The target was a MerR family transcriptional regulator from Actinomycetota.

Target sequence: MTPTLPSVAPNSGPVSLRISEAAAQAGTSTRTLRYYEELGLLRPSRHSVGGARRYTEDDVARLRRIRELQELLGFDLGEIGDILRNEDQLAELRNEVQAGVTPERHRQILDEAMEINNRLRALVRAKQDRLQVMMQELEAKARRYRARFKELDTGSGAASRSRASG

Starting minibinder sequence: MSSEEEIRSLLAEAHRIKELARRGRGKEARRALRRFERRLRREAGRNPDIARLLRIVERVIRRPDLNDEEIKQLAEFLIHFLESR

Modelled complex:
């Protein structure tokens, strides 16, 4: 069968994207996209007949998720890899339930989903703990500044006498 | 060196690579990364997790334009991977 030319309508482009198109849609660079791929955060790219790398809309959504976790939430790429792996597992379990399962298998899936959710919660809790340490340091600084104001307000004469005796 | 001792040693090296890259000492970080790769290769036959890690490092190291930020990110990835195993 002789293939026809691609659609002539600009808005009917193929669902598979070249690397530059995928990177642009995800708001990132081709360099960054390739790096995520090398780290195994994306599935291996597909290749067209001419050897150009091809990406799906699911790949773009994954890139956006990686950027969100990294740029907005501050996870490193190792943590992001774990998060994505756990999210993929939950999606797989959800798909299995949607395809139909016995009540016994559904119960097993709920147990598995809870364990996966617990792992995700642990990753988030670790980040919350690190932020709490920073907050505690800032609160300690605020207490020190208030004490200094109090010294300045009540101690102008006392400070002079303390310096003379010391 | 026991397998547990080797993992601890690899972890220490990954932390060193991260610190070198963070400080802009890219040539030193790249040399340490190549030594790290060779150590992974020695252990890969005995540990499938190490073999998987080796394949990632091999791909990344072959990039001639690997910059300090990318080396730091790889080191962070290596640390997390080794700690979770």
């Amino acid at each position: 069968m002789t293939p026809t030319l691609p659609s002539v309508a600009p808005n009917s482009g193929p669902v598979s994207l070249r690397i530059s198109e995928a990177a642009a849609q995800a708001g990132t660079s081709t360099r960054t996209l390739r790096y995520y791929e090398e780290l195994g955060l994306l599935r291996p790219s597909r290749h067209s007949v001419g050897g150009a790398r091809r990406y799906t809309e699911d790949d773009v959504a994954r890139l956006r998720r990686i950027r969100e976790l990294q740029e907005l939430l501050g996870f490193d790429l190792g943590e992001i890899g774990d998060i994505l792996r756990n999210e993929d597992q939950l999606a797989e379990l959800r798909n299995e339930v949607q395809a139909g399962v016995t009540p016994e298998r559904h119960r097993q899936i709920l147990d598995e989903a809870m364990e996966i959710n617990n792992r995700l919660r642990a990753l988030v809790r670790a980040k919350q703990d690190r932020l709490q340490v920073m907050m505690q340091e800032l609160e300690a600084k605020a207490r020190r500044y208030r004490a200094r104001f109090k010294e300045l307000d009540t101690g102008s004469g006392a400070a002079s006498r303390s310096r003379a005796s010391g | 060196m026991s397998s547990e001792e080797e993992i601890r040693s690899l972890l220490a090296e990954a932390h060193r690579i991260k610190e070198l890259a963070r400080r802009g000492r890219g040539k030193e970080a790249r040399r340490a990364l190549r030594r790290f790769e060779r150590r992974l290769r020695r252990e890969a036959g005995r540990n499938p997790d190490i073999a998987r890690l080796l394949r990632i490092v091999e791909r990344v190291i072959r990039r001639p334009d690997l910059n300090d930020e990318e080396i730091k990110q790889l080191a962070e990835f290596l640390i997390h991977f080794l700690e979770s195993r």

All structures and binding outcomes reported here were computational predictions, and none was measured.

The first design changed the binder's R to K at position 63 and E to M at position 70, and was predicted to bind more loosely than the starting baseline. Originally, loop residue R63 lay against target E38, near the like charge of target R31. E70, in helix 4, formed a salt bridge with target R31, packed against target Y35 and hydrogen-bonded to it through the binder backbone. Methionine cannot form that salt bridge, a possible cause of the loss, but the variant could not be placed reliably on the target.

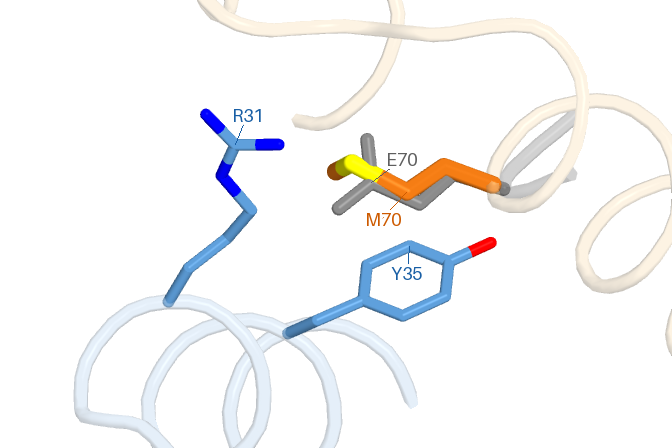
E to M at position 70 is shown with target R31 and Y35, with the old side chain gray, the new one orange and target residues blue. Only one of the repeated predictions is pictured each time, with dashes for its possible hydrogen bonds; some don't hold up in repeat predictions, and the text doesn't count them.

Relative to the baseline, R to G at position 52 with E to R at position 70 made the predicted interaction much weaker. R52, in helix 3, had no stable target contact, and the variant's binding position was uncertain. Arginine at position 70 would face target R31 with a like charge, while glycine might destabilize helix 3.

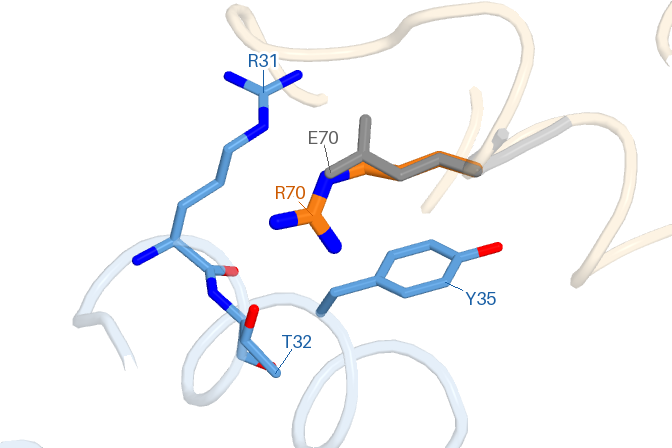
E to R at position 70 is shown with target R31, T32 and Y35, overlaid on the earlier pose.

The modelled outcome for I to L at position 56 with N to E at position 67 was a loss. In helix 3, leucine packed against target L39 as isoleucine had. Loop residue N67 had only grazed target R31, whereas E67 packed against it and formed a salt bridge. Binder R59, however, stopped packing against target E38, and the added charge pair brought no net benefit.

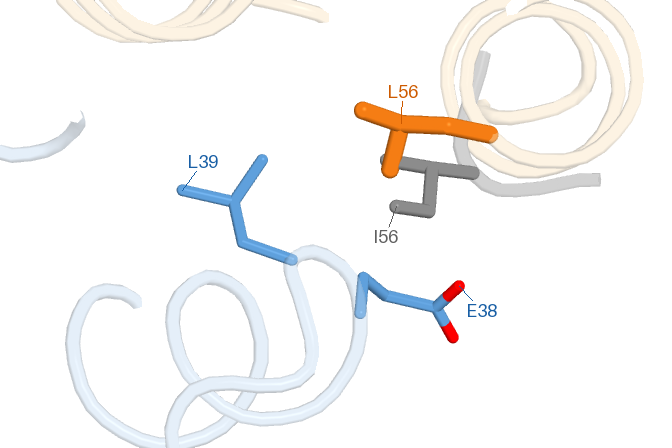
I to L at position 56 is shown with target E38 and L39.

With R to Y at position 63 and E to R at position 70, the computed association seemed to deteriorate. No dependable complex emerged. Tyrosine removed a positive charge near target R31, but R70 introduced another in place of that residue's acidic partner, so the merit of tyrosine itself remained unknown.

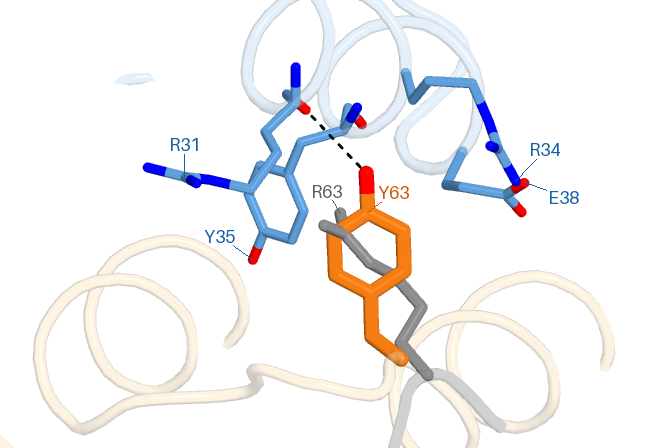
R to Y at position 63 is shown with target R31, R34, Y35 and E38.

F to V at position 77 was predicted to bind more tightly than the baseline. In helix 4, phenylalanine had rested on target G78, whereas valine packed against target L77. Binder L66 gained packing on target Y35, and binder E76 gained a hydrogen bond to the backbone of target L77. Binder Q73 and L74 lost contacts with target Y35, and R59 lost its packing on target E38. The smaller hydrophobic side chain may have let the helix settle more favorably. This design became the baseline.

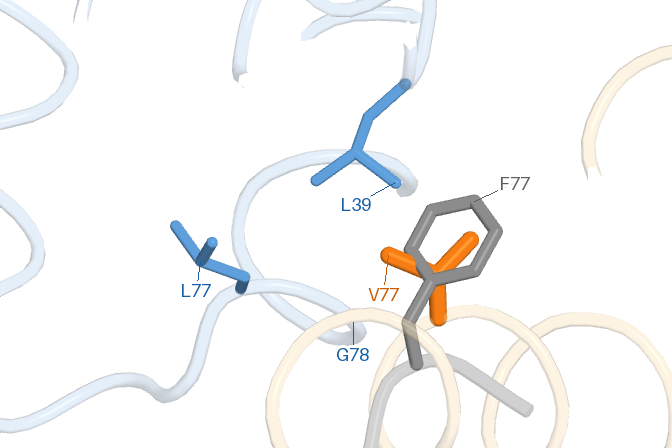
F to V at position 77 is shown with target L39, L77 and G78.

Substituting R to G at position 63 and N to P at position 67 made the predicted interaction much weaker. In the new baseline, R63 packed against target Y35 and formed a salt bridge with target E38, while N67 only brushed target R31. The variant had no well-defined placement. Glycine removed the side chain behind those contacts, and either substitution could have reshaped the loop.

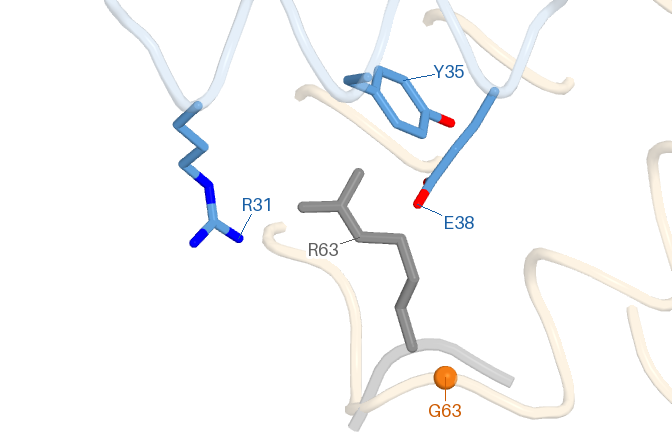
R to G at position 63 is shown with target R31, Y35 and E38, overlaid on the earlier pose.

For Q to W at position 73 with E to R at position 76, the computed result was a large loss. Both positions lay in helix 4. Q73 had packed against target L77, and E76 had hydrogen-bonded to that residue's backbone while lying against target D76. Arginine might have been expected to complement this aspartate, yet the complex could not be modelled with confidence. Crowding by tryptophan was one possible explanation.

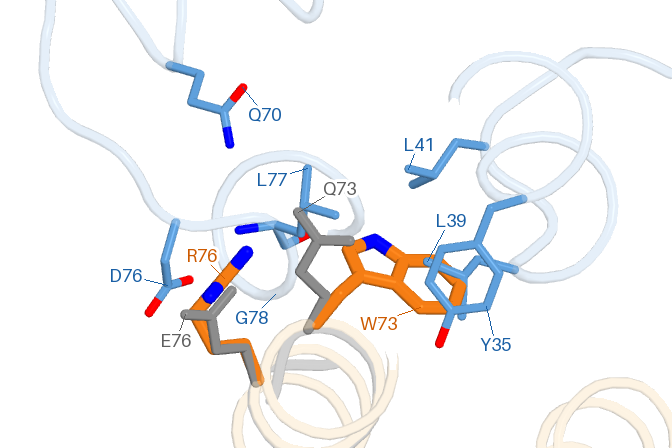
Q to W at position 73 and E to R at position 76 are shown with target Y35, L39, D76, L77 and G78, overlaid on the earlier pose.

With V to N at position 77, the modelled association seemed to deteriorate sharply, leaving no reliable binding arrangement. Asparagine is close to valine in size but polar, which suggested that the contact with target L77 required hydrophobic character.

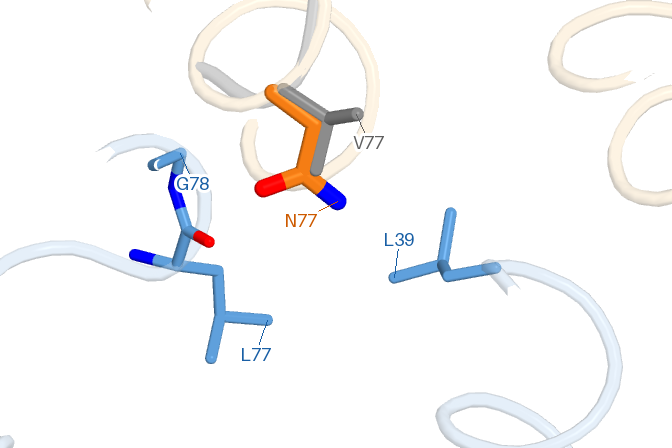
V to N at position 77 is shown with target L39, L77 and G78, overlaid on the earlier pose.

The design with D to E at position 65 and E to D at position 70 was predicted to be looser than the baseline. In the loop, E65 kept the backbone hydrogen bond to target R31 but lost the salt bridge made by D65. D70 retained the contacts of E70. Binder V77 gained packing on target L39, while binder L66 lost it on target Y35. Since both charges were conserved, side-chain length appeared to matter at one or both positions.

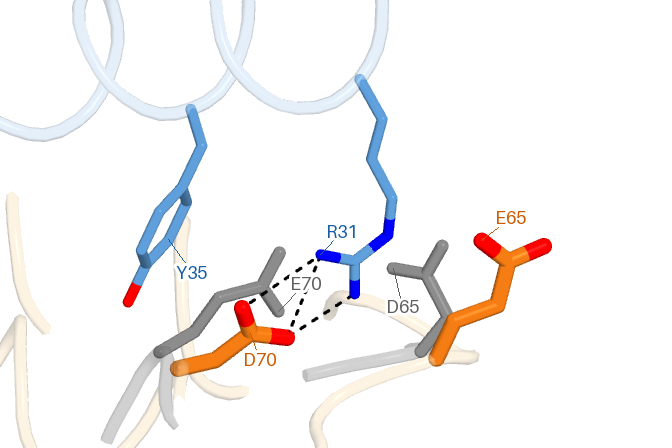
E to D at position 70 and D to E at position 65 are shown with target R31 and Y35.

Against the baseline, R to N at position 59 with Q to F at position 73 greatly weakened the predicted interaction. R59, in helix 3, had made only marginal contact with target E38, and N59 made no lasting contact. F73 kept the packing on target L77 and added target Y35. These contacts did not explain so large a loss, although removing a positive charge near target E38 may have contributed.

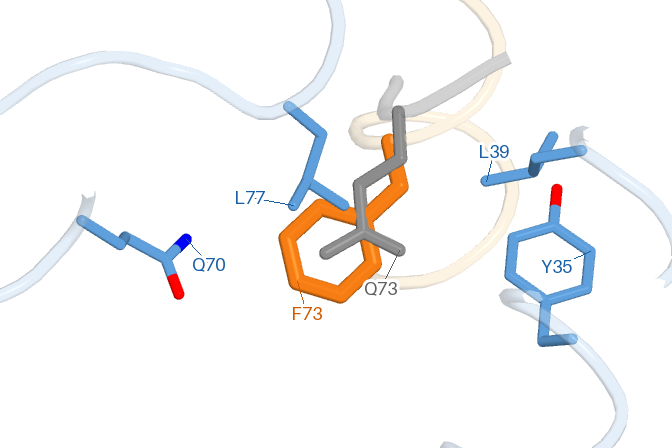
Q to F at position 73 is shown with target Y35, L39, Q70 and L77.

The computed outcome for L to F at position 74 with V to L at position 77 was a large loss. These helix 4 residues had packed against target L39 and L77, respectively. Both replacements were hydrophobic but larger, and the lack of a trustworthy model of the complex was consistent with overfilling this region.

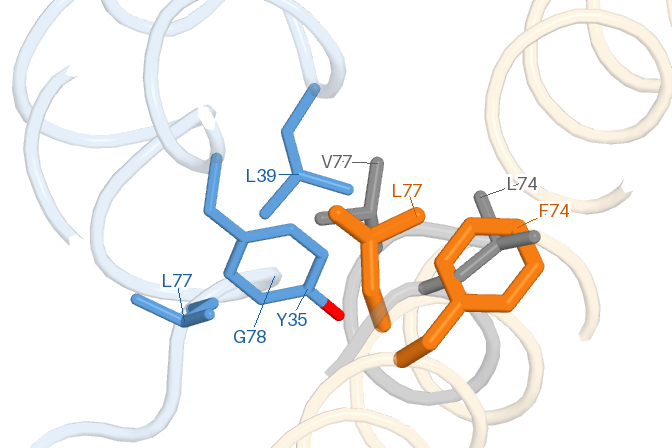
V to L at position 77 and L to F at position 74 are shown with target Y35, L39, L77 and G78.

With V to L at position 77 alone, the predicted association seemed to deteriorate. Leucine gave up the packing on target L77 and only skimmed target L39 and G78. The contacts that binder L66 and E76 had gained with valine also disappeared. Together with the phenylalanine and asparagine results, this pointed to a preference for a compact hydrophobic residue. The loss was smaller than in the preceding design, suggesting that F74 had added to the penalty there.

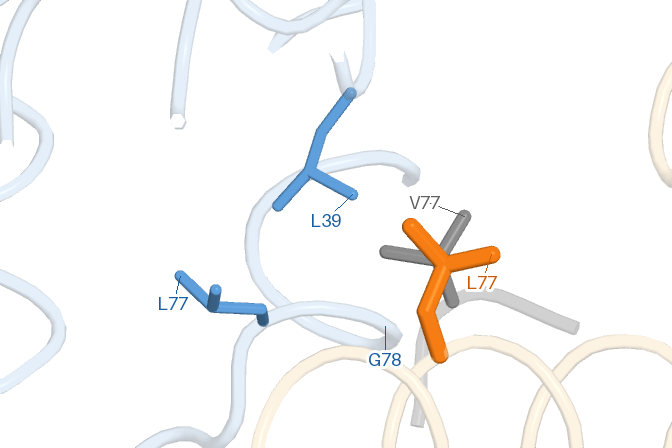
V to L at position 77 is shown with target L39, L77 and G78.

Combining R to E at position 52 with R to M at position 63 gave much tighter predicted binding. Position 52 remained without a stable contact. M63 gave up arginine's salt bridge with target E38 but packed against target R31, R34, Y35 and E38, with no like charge beside R31. Binder R59 gained packing on target E38, and V60 on target E38 and L39. Binder D65 lost its salt bridge, and L66 and E76 again lost the contacts gained with valine. A flexible, neutral side chain plausibly suited this mix of charged and aromatic residues, though E52 could also have contributed through overall charge. Both substitutions were carried into the baseline.

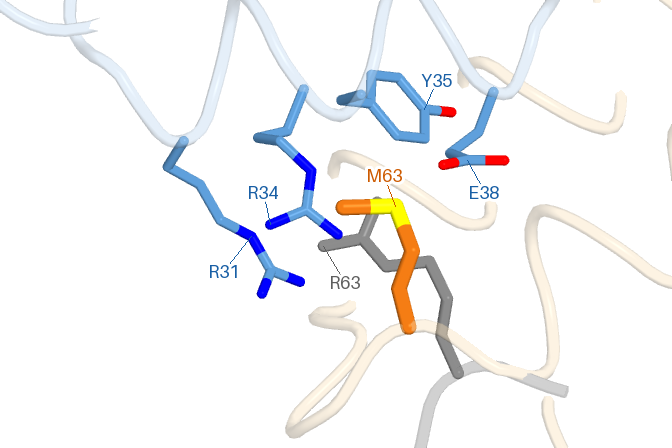
R to M at position 63 is shown with target R31, R34, Y35 and E38.

Relative to this baseline, R to Y at position 59 with E to W at position 76 made the modelled interaction much weaker. R59 had by then formed a salt bridge with target E38 and a hydrogen bond to its backbone, but tyrosine kept only the packing. W76 stayed against target D76 without the like charge. Binder Q73 gained a hydrogen bond to the backbone of target L77, while M63 lost its packing on target R34. Losing the polar contacts at target E38 may have outweighed any relief of repulsion.

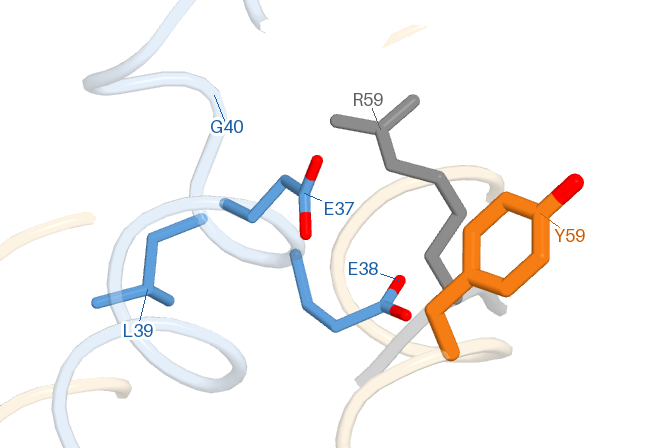
R to Y at position 59 is shown with target E37, E38, L39 and G40.

The predicted outcome for E to D at position 70 with E to R at position 76 was a large loss. D70 preserved the contacts with target R31 and Y35, and R76 formed a salt bridge with target D76. However, binder loop residue P64 lost its backbone hydrogen bond to target R31. The shorter acid may have shifted the loop, but the contacts gave little account of the size of the loss.

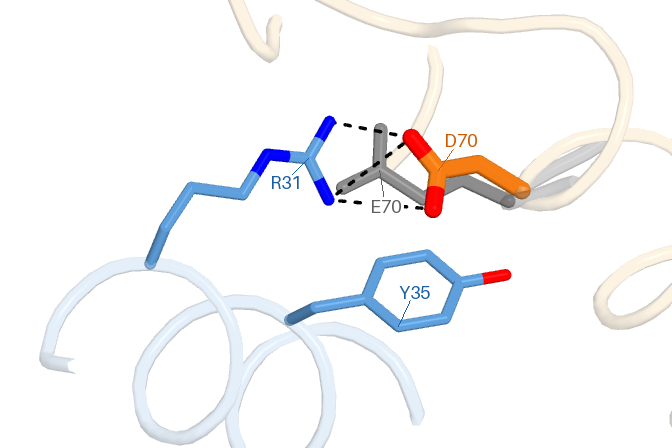
E to D at position 70 is shown with target R31 and Y35.

With L to K at position 66 and Q to R at position 73, the computed association seemed to deteriorate markedly. Loop residue L66 had lightly touched target R31 and Y35, and Q73 had packed against target Y35 and L77. The variant's position on the target was unresolved. Lysine may have been repelled by target R31, and arginine may have suited the largely hydrophobic patch poorly.

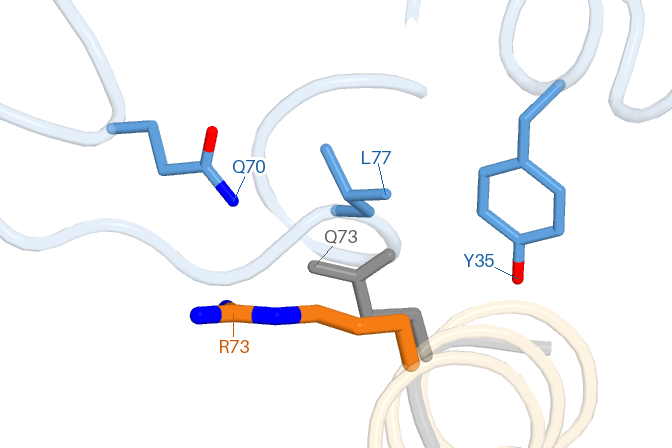
Q to R at position 73 is shown with target Y35, Q70 and L77, overlaid on the earlier pose.

Q to G at position 73 together with H to M at position 80 was predicted to bind more tightly. Glycine retained only light contact with target Y35, L39 and L77. Further along helix 4, M80 kept histidine's packing on target G78 and E79 and replaced its hydrogen bond to target D82 with packing. Binder K18, in helix 1, gained a salt bridge with target D76, L74 gained packing on target L39, and E76 regained its hydrogen bond to the backbone of target L77. Less bulk at position 73 may have allowed a closer fit, although the substitutions were not tested separately. Both entered the baseline.

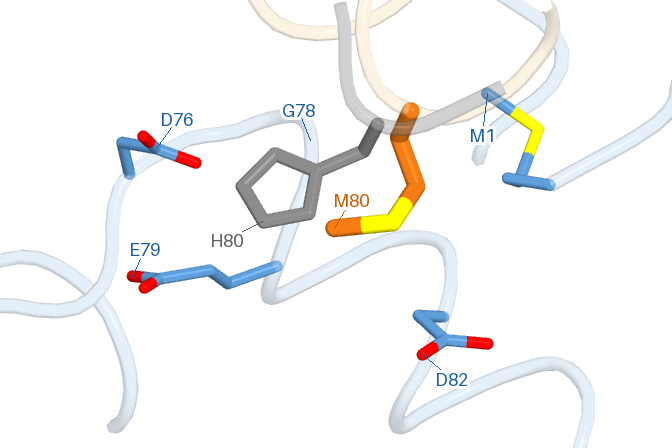
H to M at position 80 is shown with target D76, G78, E79 and D82.

Changing K to D at position 72 and L to A at position 74 made the predicted interaction much weaker, and no credible complex was obtained. K72, in helix 4, had no persistent target contact. L74 had packed against target L39 and hydrogen-bonded to target Y35 through its backbone. Alanine probably left a hydrophobic gap, though the charge reversal could also have mattered.

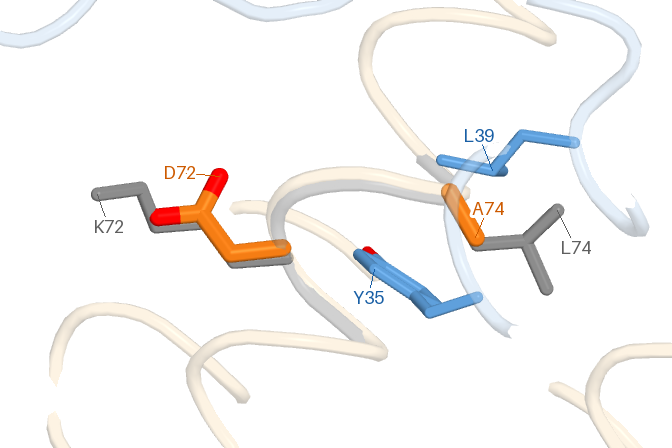
L to A at position 74 and K to D at position 72 are shown with target Y35 and L39, overlaid on the earlier pose.

The best design overall carried E52, M63, G73, V77 and M80. It was predicted to bind far better than the starting minibinder, with a confidently modelled interface.

Final sequence: MSSEEEIRSLLAEAHRIKELARRGRGKEARRALRRFERRLRREAGRNPDIAELLRIVERVIRMPDLNDEEIKGLAEVLIMFLESR

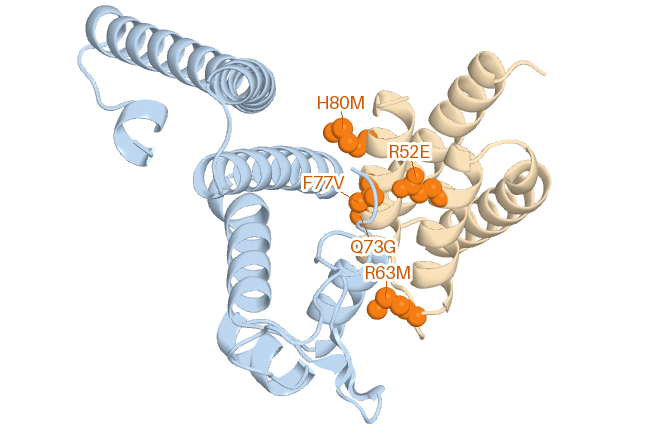
The final complex is shown with the target pale blue, the binder pale orange and the side chains that differ from the start as orange spheres.

The predictions favored a binder that combined well-fitted hydrophobic packing with specific charge pairs. The clearest preference was a compact valine at binder position 77, against target L39 and L77, with binder V60 and L74 also covering target L39. Flexible, neutral methionines featured in the improved designs at position 63, across target R31, R34, Y35 and E38, and at position 80, along target G78, E79 and D82. The preferred charge pairs were binder E70 with target R31, binder R59 with target E38 and binder K18 with target D76. Backbone hydrogen bonds from binder P64 and D65 to target R31, and from binder E70 and L74 to target Y35, supported them.

The predictions disfavored larger or polar residues at binder position 77. On the less direct evidence of paired substitutions, they also disfavored bulky residues at position 73, resizing L74, and replacing R59, E70 or E76, even though E76 sat beside a like charge. An added salt bridge was not by itself enough to improve predicted binding.